Biochemist: The target is the UPF0235 protein MTH_637 from Methanothermobacter thermautotrophicus.

Target sequence: MITMDCLREVGDDLLVNIEVSPASGKFGIPSYNEWRKRIEVKIHSPPQKGKANREIIKEFSETFGRDVEIVSGQKSRQKTIRIQGMGRDLFLKLVSEKFGLEIP

Starting nanobody, numbered sequentially along its chain: EVQLVESGGGVVQPGGSLRLSCAASGFTFSENDLYWYRQAAGIERELIAAINDDGETKYVDSVKGRFTISRDNSENTMYLQMNSLRAEDTGLYYCATENLDIDSDNYKYWGQGTLVTVSS

Structure prediction before any mutation:
Amino acid sequence: MITMDCLREVGDDLLVNIEVSPASGKFGIPSYNEWRKRIEVKIHSPPQKGKANREIIKEFSETFGRDVEIVSGQKSRQKTIRIQGMGRDLFLKLVSEKFGLEIP
Amino acid sequence: EVQLVESGGGVVQPGGSLRLSCAASGFTFSENDLYWYRQAAGIERELIAAINDDGETKYVDSVKGRFTISRDNSENTMYLQMNSLRAEDTGLYYCATENLDIDSDNYKYWGQGTLVTVSS
């Protein structure tokens, strides 16, 4: 139930609710925050205008092999991204395989 | 500017009740998680209750069943109903919220606190 609150399928695309920690070393998706219902995302970029969003789009696109955009939360650590051509089950499989993240 | 202003503290006998308020401004209240912390003399601030944007609540064991956190998004106000107060509940009570600005290195906002004294 908790994993359904952070993911929403919209047509052929997937909306993903994330919470971003800037200046945290290399890019990673280490955990799921059950209280906030958001996937935690670490990025390298410092907390400077525009850098976090560019890194998020780049890293998610490279990780999932899909076009990615930020659809809400442009100035917030709490963001929603859209991954084109992605389903819930494939997303969960890829984050488990690539980052060891298990979302119940 | 973000502001959190607590009120409702006072002196109360053991077993009594108080209702604390936290008036908030300067951020999108309905989208933020909100917290009550307390600080007894000589002790670190401790989180005692939380409420998320969906209205789900969490409590530490020491207040569970006695305290109720709530929020009124139309008035940008959070509350803490404190019942069955005990001497160990004495302390300075703070409301807090997280600063979600991706470009800020200041991660949390705090009120100035309201004093609760439970005297026997």

All structures and binding effects here are computed predictions, not laboratory measurements.

So if I introduce D53I and Y107R into the binder, does binding go down?

Structural biologist: No, it is predicted to hold steady. CDR2 trades an acid for a branched hydrophobe, and CDR3 trades an aromatic ring for a positive charge. Neither version has a reliable placement on the target, so there are no contacts to compare. The starting sequence remains the working design.

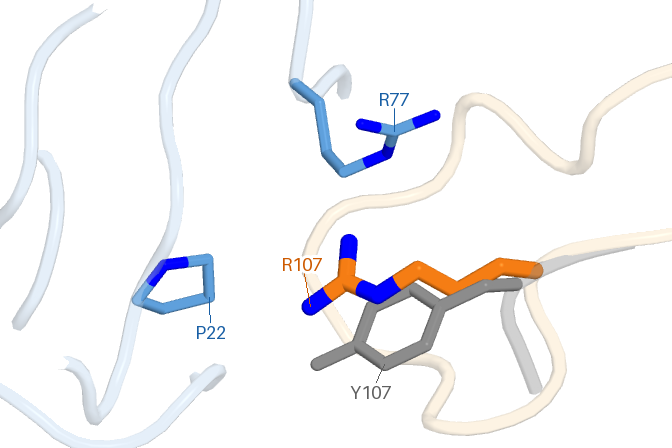
Binder substitution Y107R with target Pro22 and Arg77, showing the old side chain in gray, the new one in orange and target residues in blue. The close-ups each come from a single predicted structure, whose polar contacts are dashed; a bond that most other predictions lack is treated as absent in the text.

Biochemist: Does D54E weaken binding?

Structural biologist: No, predicted binding looks unaffected. The longer CDR2 acid forms a salt bridge with target Lys37, whereas the aspartate's contacts were uncertain. The charges suit each other, but that brings no overall gain, and the binder keeps Asp54.

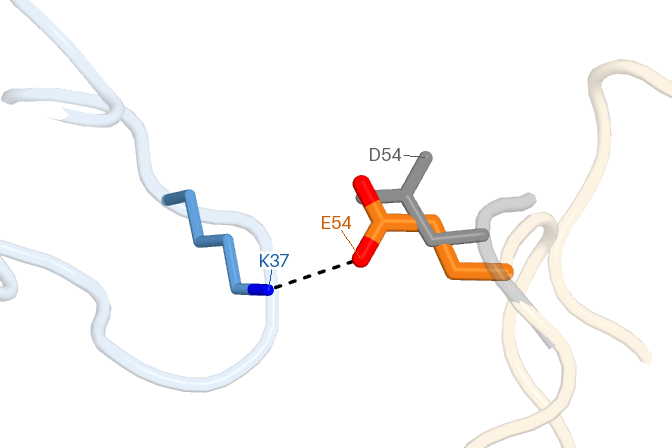
Binder substitution D54E with target Lys37.

Biochemist: Give me a verdict on A50L: tighter, looser, or the same?

Structural biologist: Looser, by prediction, so the binder keeps Ala50. Leucine may be too bulky for this spot in CDR2, but that is a guess, since neither version docks convincingly.

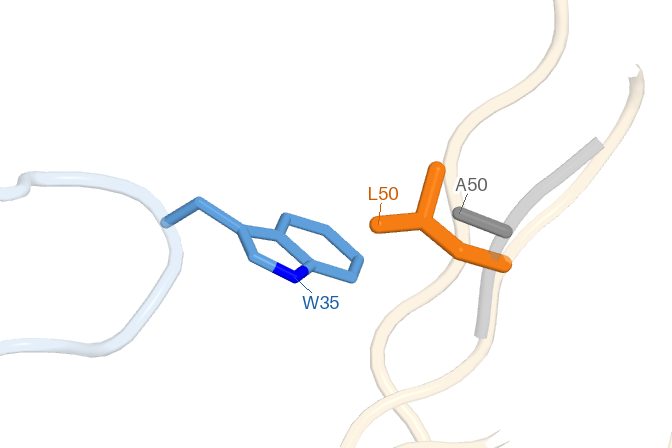
Binder substitution A50L with target Trp35.

Biochemist: Does I102M improve binding, or is it a liability?

Structural biologist: It's probably a liability in the predictions, and it is set aside. Methionine is more flexible than the branched isoleucine and might hold CDR3 less firmly, though there are no dependable contacts to support that.

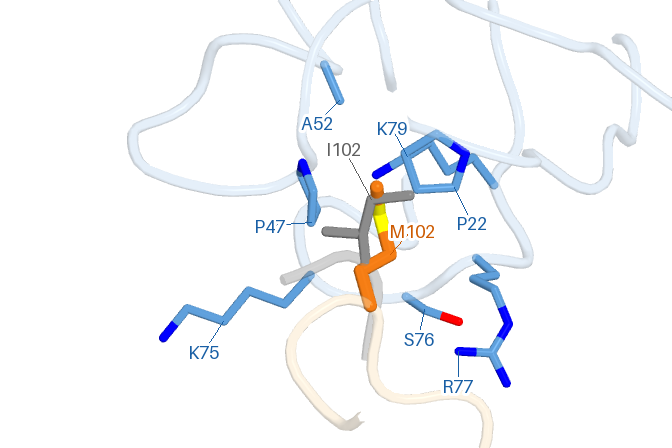
Binder substitution I102M with target residues including Pro22, Pro47, Lys75 and Arg77.

Biochemist: What consequence does I51V have for binding?

Structural biologist: Essentially none; computed binding is about the same. This CDR2 side chain loses one carbon, and the valine only grazes target Trp35. The isoleucine's relation to the target was unresolved, but so marginal a contact fits a neutral result. The binder keeps Ile51.

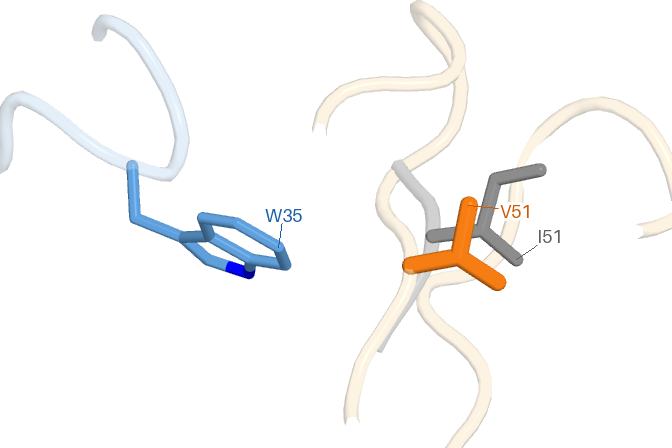
Binder substitution I51V with target Trp35.

Biochemist: If a variant with L100N and K108F were made, would it lose its grip on the target?

Structural biologist: No, its grip is expected to stay about the same. One CDR3 position becomes polar, while the other swaps a charge for a ring. The binding geometry is uncertain before and after, and I can't tell whether both substitutions are harmless or cancel out. Neither is carried forward.

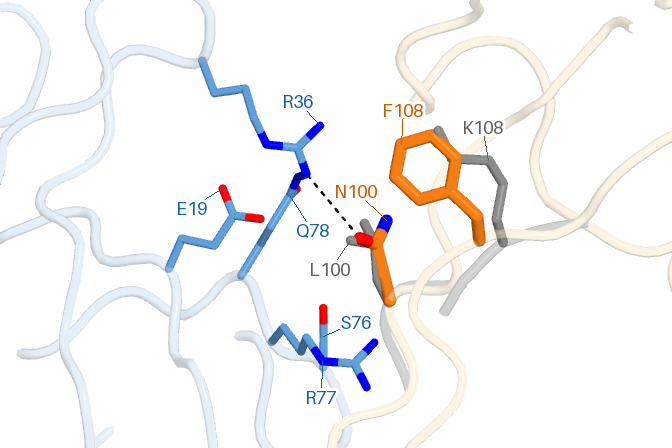
Binder substitutions L100N and K108F with target Glu19, Arg36, Ser76, Arg77 and Gln78.

Biochemist: If I introduce D101W, does binding go down?

Structural biologist: Yes, predicted binding drops. A small CDR3 acid becomes a large aromatic, which could crowd the loop or remove a useful attraction to the target's basic residues. Neither structure is certain enough to show the cause. The binder keeps Asp101.

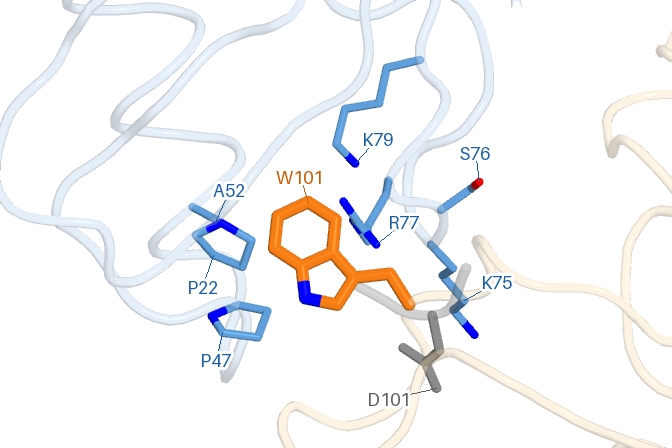
Binder substitution D101W with target residues including Lys75, Ser76, Arg77 and Lys79.

Biochemist: Do E98Y and N99W together weaken binding?

Structural biologist: Yes, they are predicted to, and both are dropped. They put neighboring large rings into CDR3 and remove another acid. No trustworthy contacts explain the loss, and I can't assign it to either substitution alone.

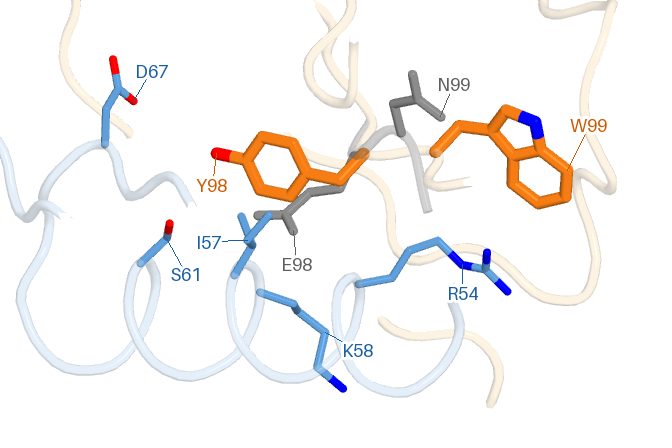
Binder substitutions E98Y and N99W, with the old binder overlaid on the new pose, and target Arg54, Ile57, Lys58, Ser61 and Asp67.

Biochemist: What's the verdict on N52E with D103T: tighter, looser, or the same?

Structural biologist: Looser, as modelled. CDR2 gains a negative charge and CDR3 loses one. Net charge is unchanged, so charge placement or side-chain shape may matter, but the binder's position on the target is still unsettled. The working design stays as it is.

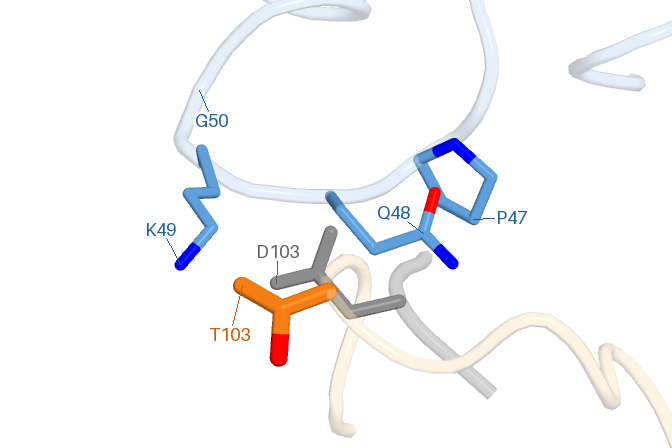
Binder substitution D103T with target Pro47, Gln48, Lys49 and Gly50.

Biochemist: Does D33L improve binding, or is it a liability?

Structural biologist: It improves predicted binding. With aspartate at this CDR1 position, the binder had no well-defined place on the target. Now it has one, with binder Leu33 resting against target Trp35 and Arg36.

An acid might seem the natural partner for arginine, but burying a carboxylate means stripping away its water. Leucine can lie against a tryptophan ring and the hydrocarbon stretch of an arginine without that cost, which plausibly explains the gain. D33L enters the working design.

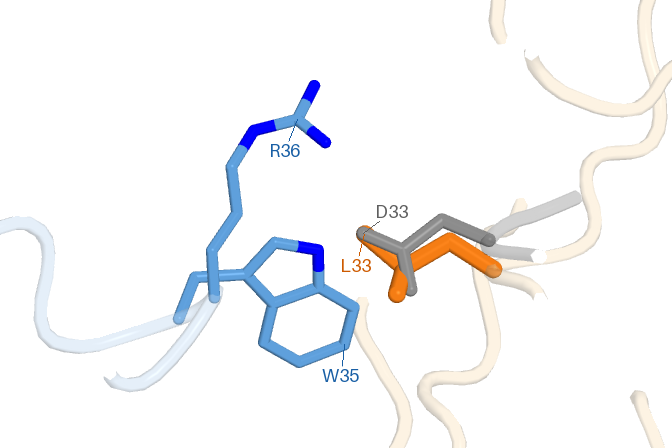
Binder substitution D33L with target Trp35 and Arg36.

Biochemist: What consequence does adding N106D have for binding?

Structural biologist: Computed binding becomes slightly stronger. Neither the amide nor the acid at this CDR3 position makes a consistent contact with the target, so contacts don't explain it. Longer-range attraction to the target's lysines and arginines is one possibility. The working design now carries D33L and N106D.

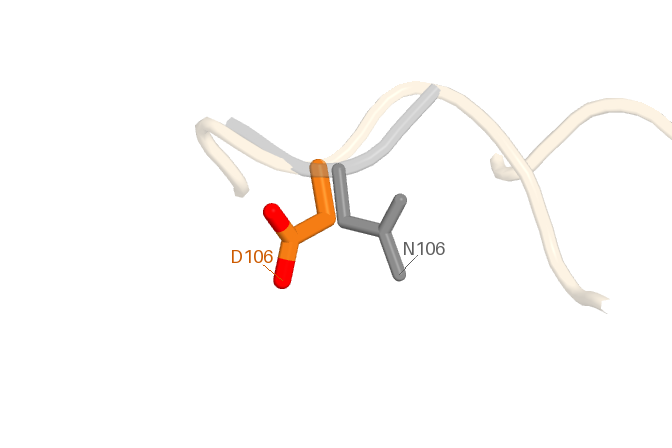
Binder substitution N106D, with no target residue near enough to be drawn.

Biochemist: If the Y107Q variant were made, would it lose its grip?

Structural biologist: Yes, its grip is expected to loosen. Binder Tyr107 lies against target Arg77, while glutamine hardly reaches it. An aromatic ring offers arginine a broad surface that a small amide probably can't replace. The hydrogen bond from binder Asn52 to the backbone of target Trp35 also disappears, suggesting that the effect spreads beyond CDR3. The substitution is not kept.

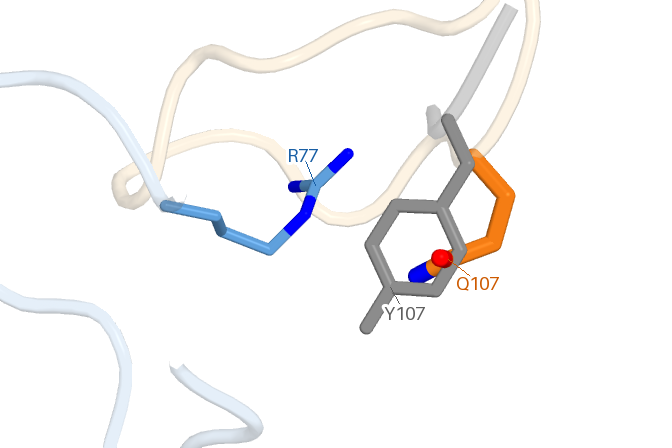
Binder substitution Y107Q with target Arg77.

Biochemist: And if I introduce D103W, does binding go down?

Structural biologist: Yes, predicted binding drops sharply. Binder Asp103 hydrogen-bonds to the backbone of target Lys49, and with tryptophan there the whole binder loses its well-defined placement. A carboxylate can accept a hydrogen bond from a backbone NH, whereas tryptophan cannot do the same job and needs much more room. The earlier loss with D103T fits a preference for aspartate, although that variant also carried N52E. The binder keeps Asp103.

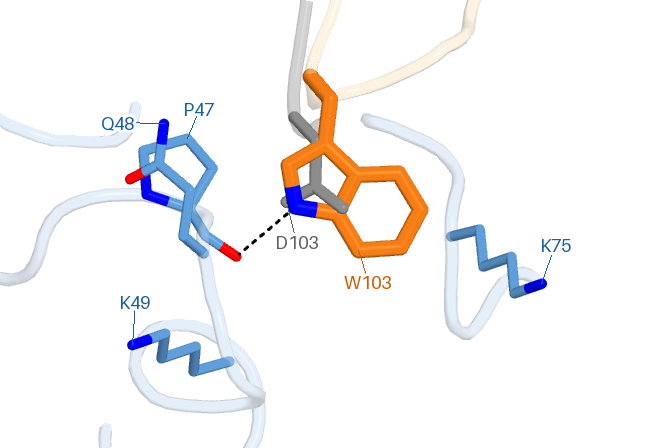
Binder substitution D103W with target Pro47, Gln48, Lys49 and Lys75.

Biochemist: Does T57V weaken binding?

Structural biologist: No, modelled binding looks unaffected. Threonine and valine have similar shapes, and from this CDR2 position each only brushes target Trp35. Elsewhere, the backbone of binder Leu100 gains a hydrogen bond to target Ser76, and binder Ile102 meets target Pro22. Those additions bring no clear benefit, so the binder keeps Thr57.

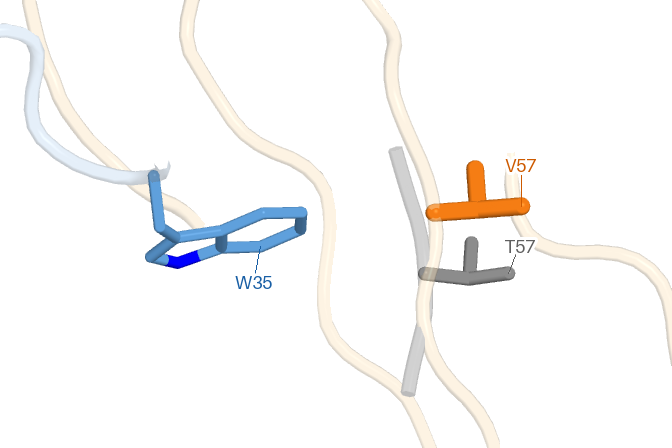
Binder substitution T57V with target Trp35.

Biochemist: Give me a verdict on D53I and Y107R in the present working design: tighter, looser, or the same?

Structural biologist: Tighter, by prediction, and both are kept. Binder Asp53 scarcely met target Lys37, whereas Ile53 sits against it, plausibly using the lysine's hydrocarbon stem. Binder Arg107 preserves the packing that tyrosine made with target Arg77, although it brings two positive charges close together. Binder Ile102 also gains contact with target Pro22, but that happened with T57V without a benefit.

Neither substitution appears alone, so neither can take the credit. The same pair was neutral in the starting sequence, which suggests that it helps only once the binder has a settled position on the target.

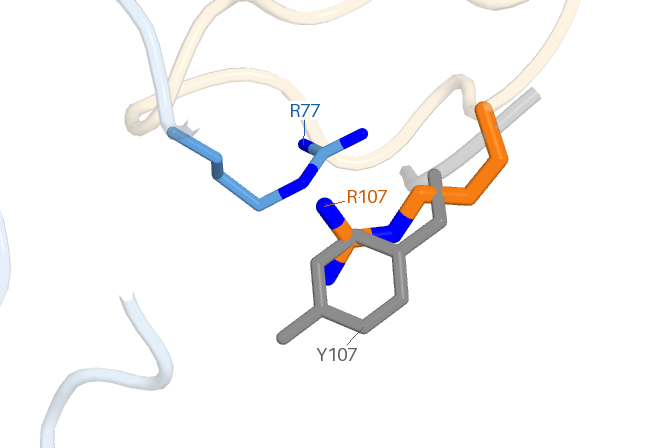
Binder substitution Y107R with target Arg77.

Biochemist: Which design comes out best overall?

Structural biologist: The one carrying D33L, D53I, N106D and Y107R. It is predicted to bind far better than the starting nanobody, with moderate confidence in the modelled interface.

Final sequence: EVQLVESGGGVVQPGGSLRLSCAASGFTFSENLLYWYRQAAGIERELIAAINIDGETKYVDSVKGRFTISRDNSENTMYLQMNSLRAEDTGLYYCATENLDIDSDDRKYWGQGTLVTVSS

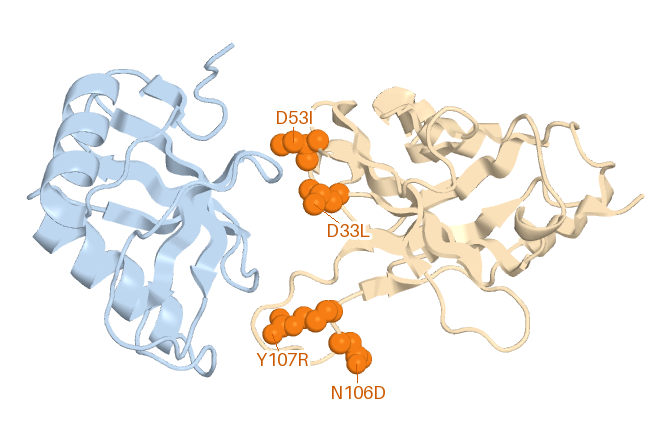
The whole final complex, with the target in pale blue, the binder in pale orange and the side chains that differ from the start as orange spheres.

Biochemist: So what does this target want from a binder?

Structural biologist: The predictions favor nonpolar packing against target Trp35, Arg36 and Lys37, with acids alongside to meet the charges. Leucine at binder position 33 has the clearest support, while isoleucine at 53 is supported only as part of a pair. Binder Asn52, Glu56 and Lys58 also lie against target Trp35, with Asn52 hydrogen-bonding to its backbone. Binder Asp54 and Glu56 form salt bridges with target Lys37, as binder Glu98 does with target Arg36. Either acid seems acceptable at binder position 54, though Asp54 also sits near the like-charged target Asp5.

In CDR3, they favor a close backbone fit. Binder residues 99 to 101 make main-chain hydrogen bonds to target Arg77, and binder Leu100 rests on target Gln78. Binder Ile102 pairs its backbone with that of target Lys75 and nestles among target Pro22, Pro47, Lys75 and Arg77, where its branched side chain is probably preferable to methionine. Aspartate is favored at binder position 103 and slightly at 106. Binder position 107 appears to need a side chain large enough to lie against target Arg77, such as tyrosine or arginine.

The predictions argue against tryptophan at binder position 101 and especially 103, leucine at 50, glutamine at 107, and the pairs E98Y with N99W and N52E with D103T. They also caution against choosing by charge alone: beside this target's basic residues, a nonpolar side chain that packs well can serve better than an acid.